# Reading a Tyrosine Loop: A Nanobody against a DUF3892 Domain

A tyrosine sits in a loop of the target, just after an aspartate, a proline and an alanine. Its side chain offers both an aromatic ring and a hydroxyl group, so a binder could meet it with nonpolar contact, with a hydrogen bond, or with both. Around it lies a mixed surface of another tyrosine, a phenylalanine, a histidine, aliphatic side chains and acidic residues.

The target is a DUF3892 domain-containing protein from Lactococcus; the name marks a domain of unknown function. The binder is a nanobody of 114 residues, a single antibody domain that usually meets its target through three loops, CDR1, CDR2 and CDR3. Both the structures and the outcomes described here come from a prediction model, and no experiment has checked them.

Target sequence: MANYQITHIRVSDNNATSTEKITHVKILANDPAYTVNDIIGLIQQGHQFFYTTTPYQTTKSFIEVATSSLGNKYIRTKANYTTRDNLLSLPRF

Starting binder sequence: QVQLVETGGGLVQPGGSLRLSCTASGFTFSKQIMTWYRQAPGKQRELVAVIDNSGSYTNYTDSVRGRFTISRDNTKNMVYLQMNSLKPEDTAVYYCNVLILGSWGQGTQVTVSS

Here is the predicted structure of the unmutated complex.
């Protein structure tokens, strides 16, 4: 089981306040963007994805698959105690 | 040292088929997610297909879905791309890639022309 670091996100709405708006991600040391559906599929097969929000923060924040009220799957941070997901703080592309 | 060698490209007529192969060495192939990319003249590389380490998860860009099939053989350290119903817009250099390592081969040319 490999751990993959997400470094950048693409959102459908630049003013997004929900991770439901994430459409693509980039993974560390890699050029290509991956769709959120690719990431969801890989998580459901047991692969793990994480991020860090600042260069001096060494704590990994792990990603889980969630289902919206409309039944759409998306990604979000596990064990989030805030109303805003820190995943949305990642650099955009 | 990571090495990826693509083979199987060539000239084919529209509607034809090709099978690309990628031979991998220098890493633990059975633990890695593998991808195929392509680059047409004057365009950026685009993702074509992805396959996870076991082969249980595969996915494709919309323009090739239903026509291309990615597969792997972990005993031979190989990943494949079966390309059917080829179209002129599939003309490109095709590359395999190791997701987490970001390594590229030299590519194999596919040309679809009448």
């Amino acid at each position: 089981m490999a751990n993959y670091q997400i470094t950048h996100i693409r959102v459908s709405d630049n003013n997004a306040t929900s991770t439901e708006k994430i459409t693509h991600v980039k993974i560390l040391a890699n050029d290509p963007a991956y769709t959120v559906n690719d990431i969801i599929g890989l998580i459901q097969q047991g692969h793990q994805f994480f991020y860090t929000t600042t260069p001096y923060q060494t704590t990994k924040s792990f990603i889980e698959v969630a289902t919206s009220s409309l039944g759409n799957k998306y990604i979000r941070t596990k064990a989030n105690y805030t109303t805003r997901d820190n995943l949305l703080s990642l650099p955009r592309f | 040292q990571v090495q990826l060698v693509e083979t199987g490209g060539g000239l084919v007529q529209p509607g034809g088929s090709l099978r690309l192969s990628c031979t991998a060495s220098g890493f633990t192939f059975s633990k890695q997610i593998m991808t195929w990319y392509r680059q047409a003249p004057g365009k950026q590389r685009e993702l074509v297909a992805v396959i996870d380490n076991s082969g249980s998860y595969t996915n494709y860009t919309d323009s090739v879905r239903g026509r291309f099939t990615i597969s792997r053989d972990n005993t031979k350290n190989m990943v494949y791309l079966q390309m059917n119903s080829l179209k002129p817009e599939d003309t490109a250099v095709y590359y395999c890639n190791v997701l987490i390592l970001g390594s590229w081969g030299q590519g194999t040319q596919v040309t679809v022309s009448s």

Residues are numbered sequentially along each chain, so the binder's numbers follow no antibody scheme. The tyrosine of the opening is Tyr34 of the target. The starting binder is the first current lead, and the model gives it no settled position on the target.

## Trial 1: Y57V and G102I

Trial 1 makes two mutations in the binder, Y57V in CDR2 and G102I in CDR3. The double variant is predicted to behave as a compromised binder beside the current lead, which stays the starting design. Y57V replaces a large aromatic side chain that carries a hydroxyl with a small aliphatic one. G102I does the reverse in size, giving a bulky nonpolar side chain to a position that had none. Neither the lead nor the variant has a dependable modelled pose, so contacts cannot explain the result, and the two mutations cannot be judged separately.

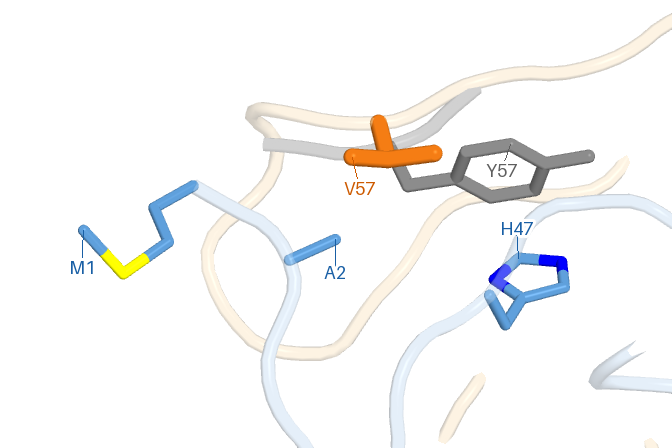
Close-up of Y57V, with the old side chain in gray, the new one in orange and target residues Met1, Ala2 and His47 in blue; the old binder is laid onto the new pose. Dashes in these pictures mark polar contacts in a single prediction; a bond that most other predictions lack is treated as absent in the text.

## Trial 2: D52E and L99S

The mutations here are D52E in CDR2 and L99S in CDR3. The variant is predicted to engage the target less strongly than the current lead does, and the starting design remains in place. D52E keeps the negative charge but lengthens the side chain. L99S is the more drastic change in character, exchanging a nonpolar side chain for a small polar one. With no reliable placement before or after, the model does not show what either residue touches, and the loss belongs to the pair.

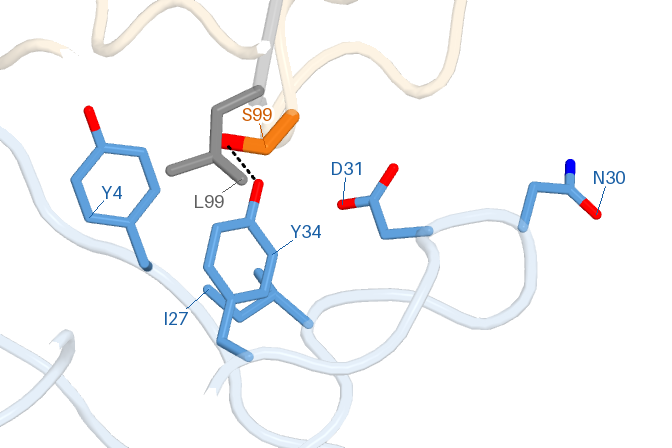
Close-up of L99S, with target residues Tyr4, Ile27, Asn30, Asp31 and Tyr34.

## Trial 3: D52E

This trial carries D52E alone, in the binder's CDR2. The binder bearing it is predicted to underperform the current lead, so the starting design is kept. Aspartate and glutamate share a charge and differ by one carbon in length, which makes this a conservative change on paper. The single mutation shows that the longer acid is unfavorable in the prediction even without L99S beside it. The reason stays open, since neither version is placed clearly enough for its contacts to be read.

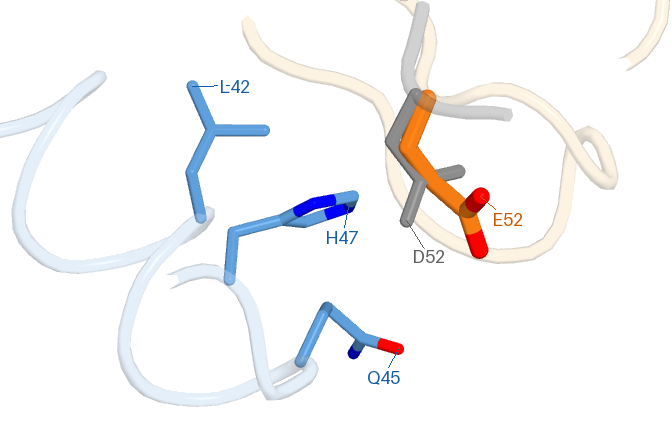
Close-up of D52E, with target residues Leu42, Gln45 and His47.

## Trial 4: L99N

The mutation is L99N, in the binder's CDR3. The complex is likely looser than with the current lead, and the starting design carries on. Asparagine is close to leucine in size but polar, so the position loses its nonpolar character while keeping much of its bulk. That may be unwelcome if the side chain faces a greasy part of the target. This is only a guess from chemistry, because no trustworthy pose exists for either form.

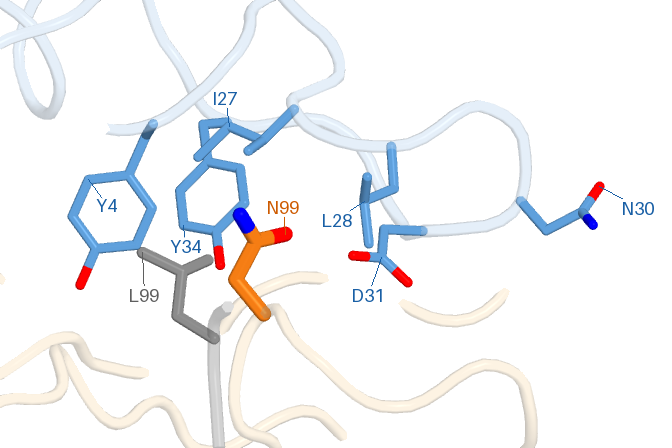
Close-up of L99N, with target residues Tyr4, Ile27, Leu28, Asn30, Asp31 and Tyr34.

## Trial 5: D52F

D52F puts phenylalanine in place of aspartate in the binder's CDR2. With it, the binder likely ranks below the current lead, which is still the starting design. The mutation removes a negative charge and adds a large aromatic ring, so size, charge and polarity all change at once. The model settles on no position for the binder in either case. It therefore cannot say whether the missing acid or the added bulk matters more.

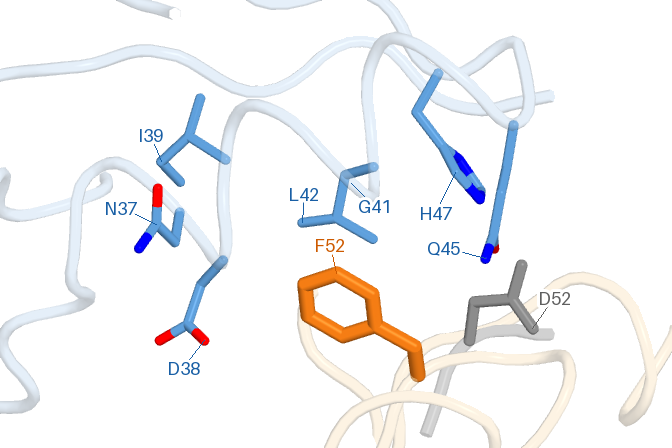
Close-up of D52F, with target residues Asn37, Asp38, Ile39, Gly41, Leu42, Gln45 and His47.

## Trial 6: N53Y

N53Y changes the CDR2 residue next to Asp52 of the binder. Once it is adopted, the binder is predicted to bind the target more loosely, and the starting design stays the current lead. A small polar amide gives way to a tyrosine, which is much larger and aromatic but still able to form hydrogen bonds. Tyrosine is common in antibody binding sites, yet that general tendency does not help here. The contacts offer no explanation, as neither pose is dependable.

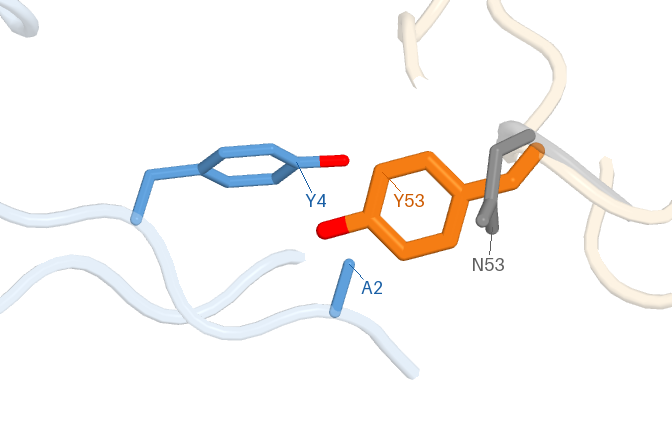
Close-up of N53Y, with target residues Ala2 and Tyr4; the old binder is laid onto the new pose.

## Trial 7: I33N and L99M

This trial pairs I33N in CDR1 with L99M in CDR3. The variant is predicted to behave as a compromised binder, and the starting design is not replaced. I33N turns a branched nonpolar side chain into a polar amide. L99M stays nonpolar but swaps a branched side chain for a longer, unbranched and more flexible one. The interface remains unresolved in the model, so the result counts against the combination and says nothing firm about either mutation alone.

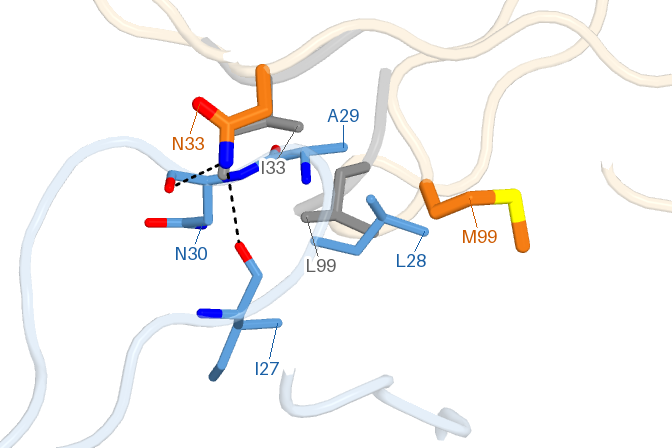
Close-up of I33N and L99M, with target residues Ile27, Leu28, Ala29 and Asn30; the old binder is laid onto the new pose.

## Trial 8: D52T and Y57D

Two CDR2 positions change together, through D52T and Y57D. The variant is predicted to engage the target less strongly than the current lead, which remains the starting design. D52T removes a negative charge and leaves a small side chain with a hydroxyl. Y57D introduces a negative charge while removing an aromatic ring. The loop's net charge is thus unchanged, but its charge has moved and its large ring is gone. No reliable contacts are available to connect those changes to the outcome.

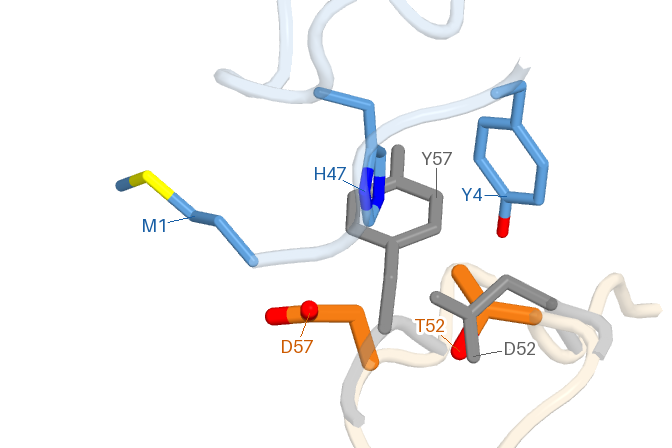
Close-up of Y57D and D52T, with target residues Met1, Tyr4 and His47; the old binder is laid onto the new pose.

## Trial 9: L99M and L101K

Both mutations lie in the binder's CDR3: L99M and L101K. The binder bearing them is predicted to outperform the starting design, and it becomes the current lead. The modelled pose is now settled enough to read. Met99 of the binder lies against Tyr4, Ile27, Tyr34 and Phe49 of the target, while Lys101 makes only slight contact with the target's Leu28. A flexible nonpolar side chain plausibly suits that mostly aromatic patch. Still, the gain belongs to the pair, since no trial here separates L99M from L101K.

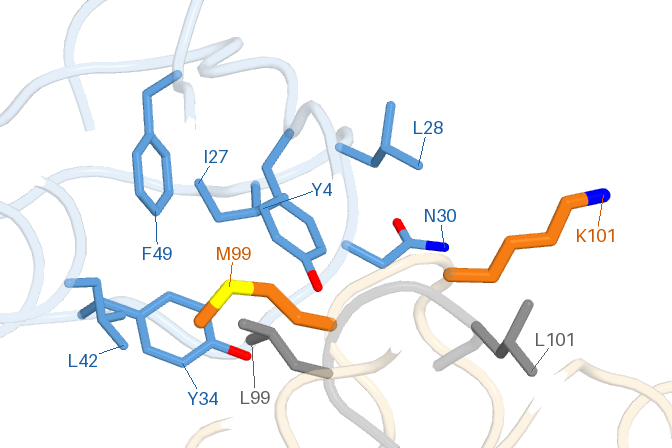
Close-up of L99M and L101K, with target residues Tyr4, Ile27, Leu28, Asn30, Tyr34, Leu42 and Phe49.

## Trial 10: I33L

I33L is a mutation in the binder's CDR1. The complex is likely much looser than with the current lead, so the lead from Trial 9 is retained. In that lead, Ile33 rests against Tyr4, Leu42 and His47 of the target, and its backbone forms a hydrogen bond to Tyr4. With leucine, the model no longer finds a dependable pose. Isoleucine and leucine are equally nonpolar and have the same number of atoms, so the difference probably lies in their shape.

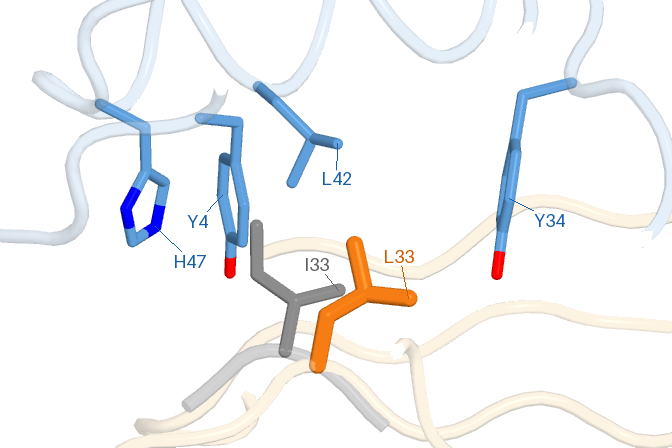
Close-up of I33L, with target residues Tyr4, Tyr34, Leu42 and His47.

## Trial 11: K31S and D52M

The mutations are K31S in CDR1 and D52M in CDR2. With both, the binder likely ranks far below the current lead, which does not change. In the lead, Lys31 of the binder only grazes Ala2 and Tyr4 of the target. Asp52 does more, forming a hydrogen bond to the target's His47 and lying against it. The variant has no reliable pose. Methionine cannot be expected to replace aspartate's hydrogen bond, which may be part of the loss, though the two mutations are not separated.

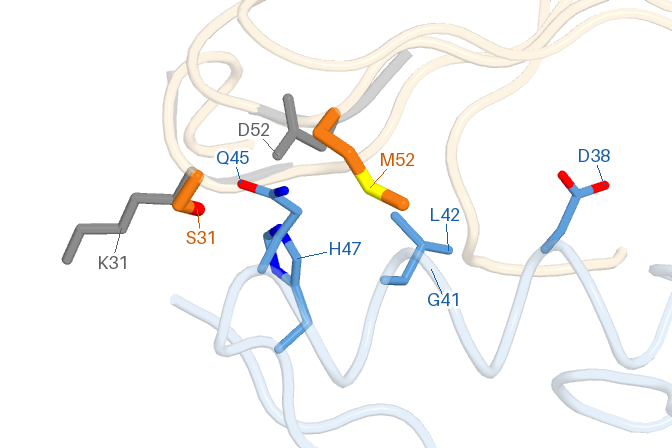
Close-up of D52M and K31S, with target residues Asp38, Gly41, Leu42, Gln45 and His47; the variant is laid onto the earlier design's pose.

## Trial 12: Y57H

Y57H alters the binder's CDR2. Once it is adopted, the binder is predicted to bind the target much more loosely, and the Trial 9 design stays in front. In that design, Tyr57 of the binder hydrogen-bonds to Asp38 of the target and covers Asp38, Gly41, Leu42 and Gln45. Histidine is also aromatic and can form hydrogen bonds, but it is smaller. It may cover this helical surface less well, although the variant's pose is too uncertain to show what is lost.

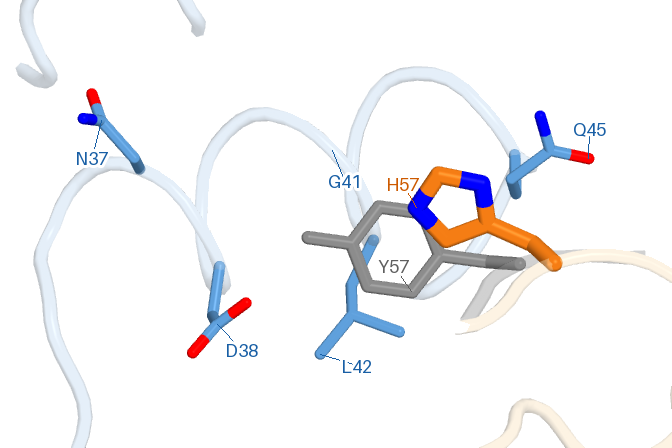
Close-up of Y57H, with target residues Asn37, Asp38, Gly41, Leu42 and Gln45; the variant is laid onto the earlier design's pose.

## Trial 13: N97K

The mutation is N97K, in the binder's CDR3. The variant is predicted to behave as a greatly improved binder, and it becomes the current lead. Asn97 had no steady contact with the target, whereas Lys97 forms a salt bridge with the target's Asp31. Two hydrogen bonds to the target's Tyr4 disappear, one from Gln32 of the binder and one from the backbone of Ile33. The attraction between opposite charges probably outweighs them, as the new lysine meets an acid that had been left unanswered.

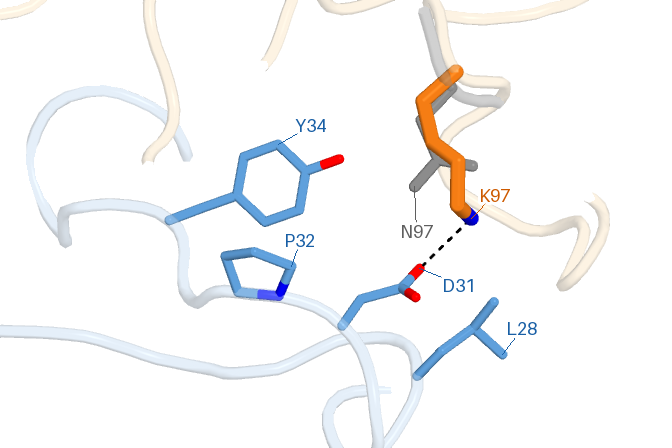
Close-up of N97K, with target residues Leu28, Asp31, Pro32 and Tyr34.

## Trial 14: I33F

I33F returns to the CDR1 position of Trial 10. The variant is predicted to engage the target far less strongly than the current lead, so the N97K design is kept. There, Ile33 of the binder still lies against Tyr4, Leu42 and His47 of the target, now without its backbone hydrogen bond. Phenylalanine stays nonpolar but is larger and aromatic, and the pose is lost. Its bulk may be hard to accommodate, though leucine also did poorly with no added bulk, so size cannot be the whole story.

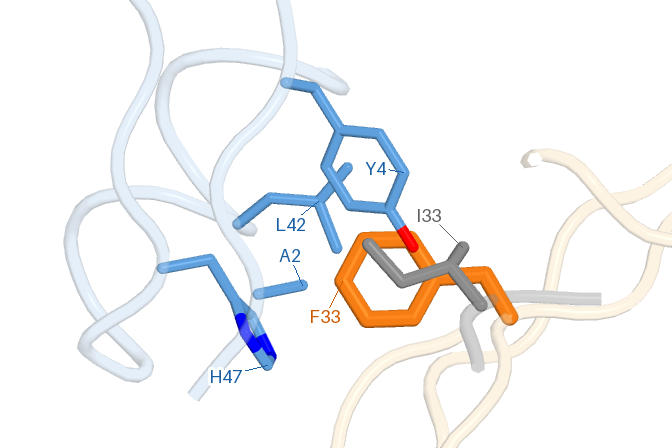
Close-up of I33F, with target residues Ala2, Tyr4, Leu42 and His47.

## Trial 15: D52V

D52V replaces the CDR2 aspartate of the binder with valine. The binder bearing it is predicted to underperform the current lead by a wide margin, and the lead stands. This time the variant's contacts can be read. Val52 still lies against the target's His47, but the hydrogen bond is gone, as expected when a nonpolar side chain replaces an acid. Other binder residues shift too: Val50 leaves Tyr34 of the target, Tyr57 loses its hydrogen bond to Asp38, and Met99 gives up Ile27 while gaining Leu42.

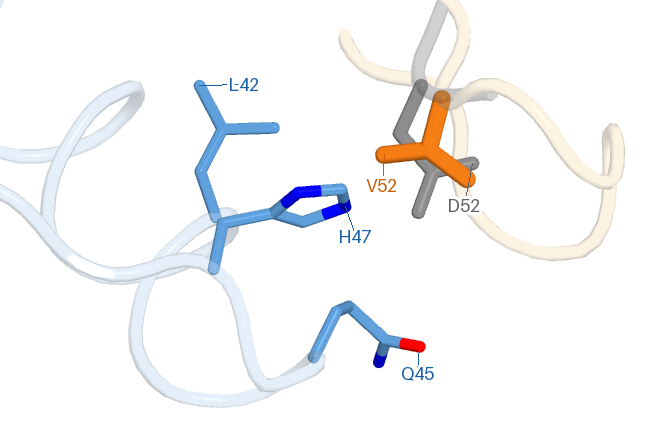
Close-up of D52V, with target residues Leu42, Gln45 and His47.

## Trial 16: S56G and M99L

S56G in CDR2 is combined with M99L in CDR3, which restores the starting residue at position 99. The complex is likely looser than with the current lead, which is unchanged. Gly56 makes the same slight contact with the target's Gln45 as Ser56 did. Leu99 keeps Tyr4, Ile27 and Tyr34 of the target but loses Phe49, while Tyr57 of the binder newly rests against Asp38. Leucine's shorter reach may explain the lost contact, but the overall result still belongs to both mutations.

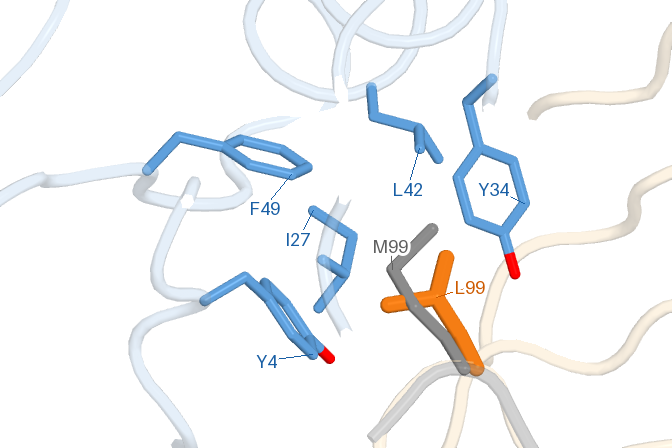
Close-up of M99L, with target residues Tyr4, Ile27, Tyr34, Leu42 and Phe49.

## Trial 17: V50R and D52T

Both mutations are in the binder's CDR2: V50R and D52T. With them, the binder likely ranks far below the current lead, and the N97K design continues. In it, Val50 lies against Tyr34 of the target, and Asp52 holds His47 through a hydrogen bond and close contact. The variant has no dependable pose. A long, charged arginine is a poor substitute for a small nonpolar side chain beside a tyrosine ring, which may contribute, but D52T changes at the same time and the shares are unknown.

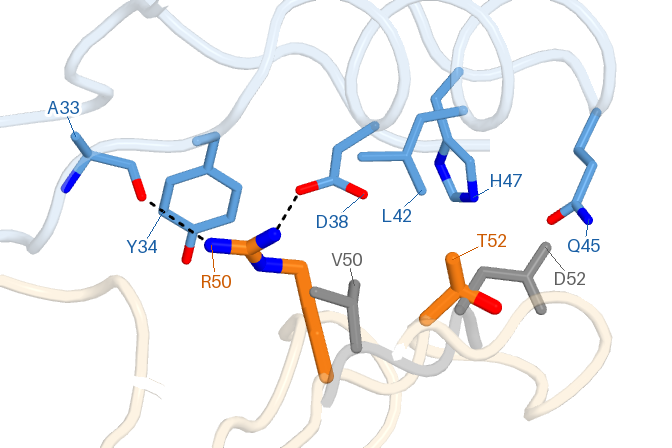
Close-up of V50R and D52T, with target residues Ala33, Tyr34, Asp38, Leu42, Gln45 and His47.

## Trial 18: M99V

M99V tests a smaller nonpolar side chain in the binder's CDR3. Once it is adopted, the binder is predicted to bind the target more loosely, so the current lead is kept. Met99 touches Tyr4, Ile27, Tyr34 and Phe49 of the target; Val99 retains only Tyr4 and Ile27. The backbone of Ile33 in the binder regains a hydrogen bond to the target's Tyr4, without rescuing the prediction. Valine is probably too short to cover the whole patch.

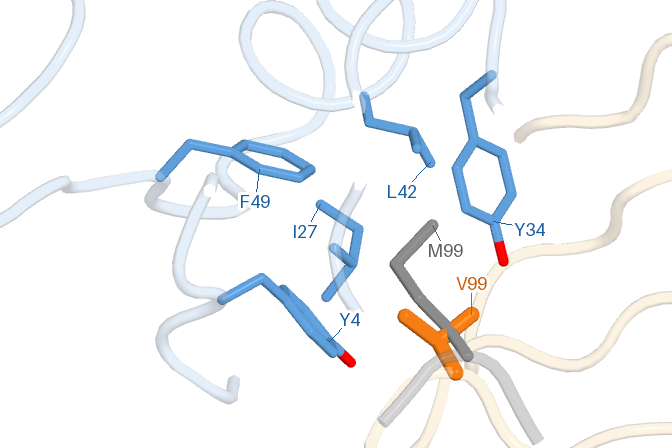
Close-up of M99V, with target residues Tyr4, Ile27, Tyr34, Leu42 and Phe49.

## Trial 19: N59G

N59G removes a polar side chain from the binder's CDR2. The variant is predicted to behave as an improved binder, and it becomes the current lead. Asn59 had formed a hydrogen bond to Asp38 of the target, while Gly59 only brushes it. In exchange, Tyr57 of the binder now lies against Asp38, Thr35 hydrogen-bonds to the target's Tyr34, and Tyr37 hydrogen-bonds to the backbone of Pro32. Losing the asparagine's bulk may leave room for Tyr57 to settle, though the contacts do not prove it.

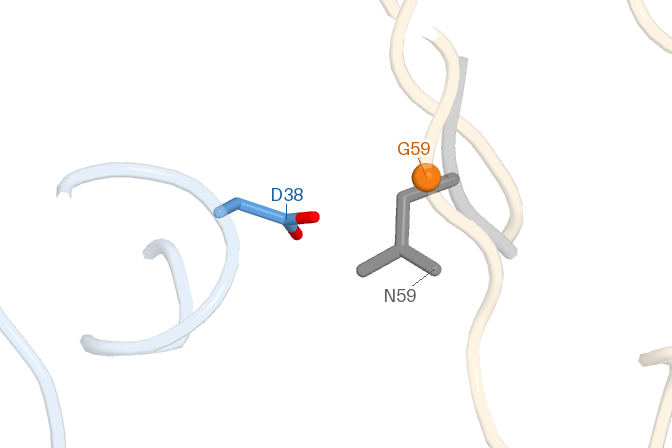
Close-up of N59G, with target residue Asp38.

## The final design

The design from Trial 19 is the overall best, and it is predicted to rank far above the starting binder. It carries four mutations: L99M, L101K, N97K and N59G. Its modelled pose is a confident one, which the starting design lacked.

Final binder sequence: QVQLVETGGGLVQPGGSLRLSCTASGFTFSKQIMTWYRQAPGKQRELVAVIDNSGSYTGYTDSVRGRFTISRDNTKNMVYLQMNSLKPEDTAVYYCKVMIKGSWGQGTQVTVSS

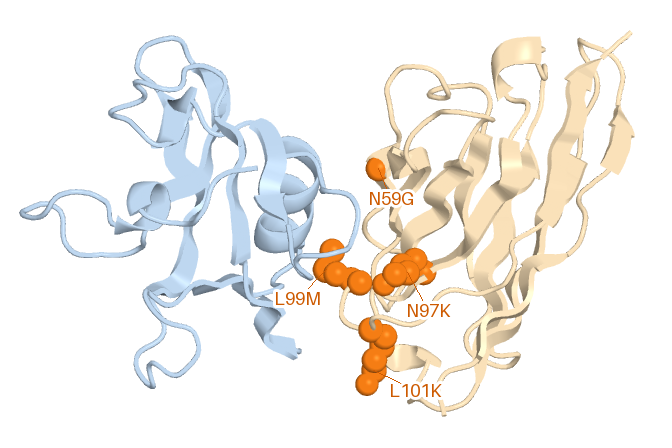
The whole final complex, with the target in pale blue, the binder in pale orange and the side chains that differ from the start as orange spheres.

## What this target wants from a binder

The predictions favor a binder that surrounds Tyr34 of the target. In the final model, Val50, Leu47 and Met99 of the binder give it nonpolar contact, while Thr35 and Tyr37 form hydrogen bonds to it. Position 50 seems to call for a small nonpolar side chain, although arginine was tried there only alongside D52T. Leu47, Thr35 and Tyr37 were never varied, so their importance is inferred from contacts alone.

Position 99 favors a long, flexible nonpolar side chain that can reach Tyr4, Ile27, Tyr34 and Phe49 of the target. Valine and asparagine each did worse alone, while serine and the return to leucine did worse in company. Methionine is not sufficient by itself, since it also appeared in the losing pair with I33N.

At position 97, a positive charge to meet the target's Asp31 is the clearest single gain. Position 52 favors aspartate, which pairs with His47 of the target. Glutamate, phenylalanine and valine each fell short alone, so neither a similar charge nor nonpolar contact is enough. Position 57 favors tyrosine over Asp38, Gly41 and Leu42; histidine failed alone, and valine and aspartate failed in combinations.

Position 33 favors isoleucine against Tyr4, Leu42 and His47 of the target. Leucine and phenylalanine both did far worse, so being nonpolar is not enough there. Position 59 favors glycine over asparagine, a reminder that giving up one hydrogen bond can accompany a better interface overall.

What to avoid, then, is replacing the aspartate at 52, the tyrosine at 57 or the isoleucine at 33 with a merely similar residue, or shortening the side chain at 99. The role of Lys101 remains unsettled, because it arrived together with Met99 and touches the target only lightly.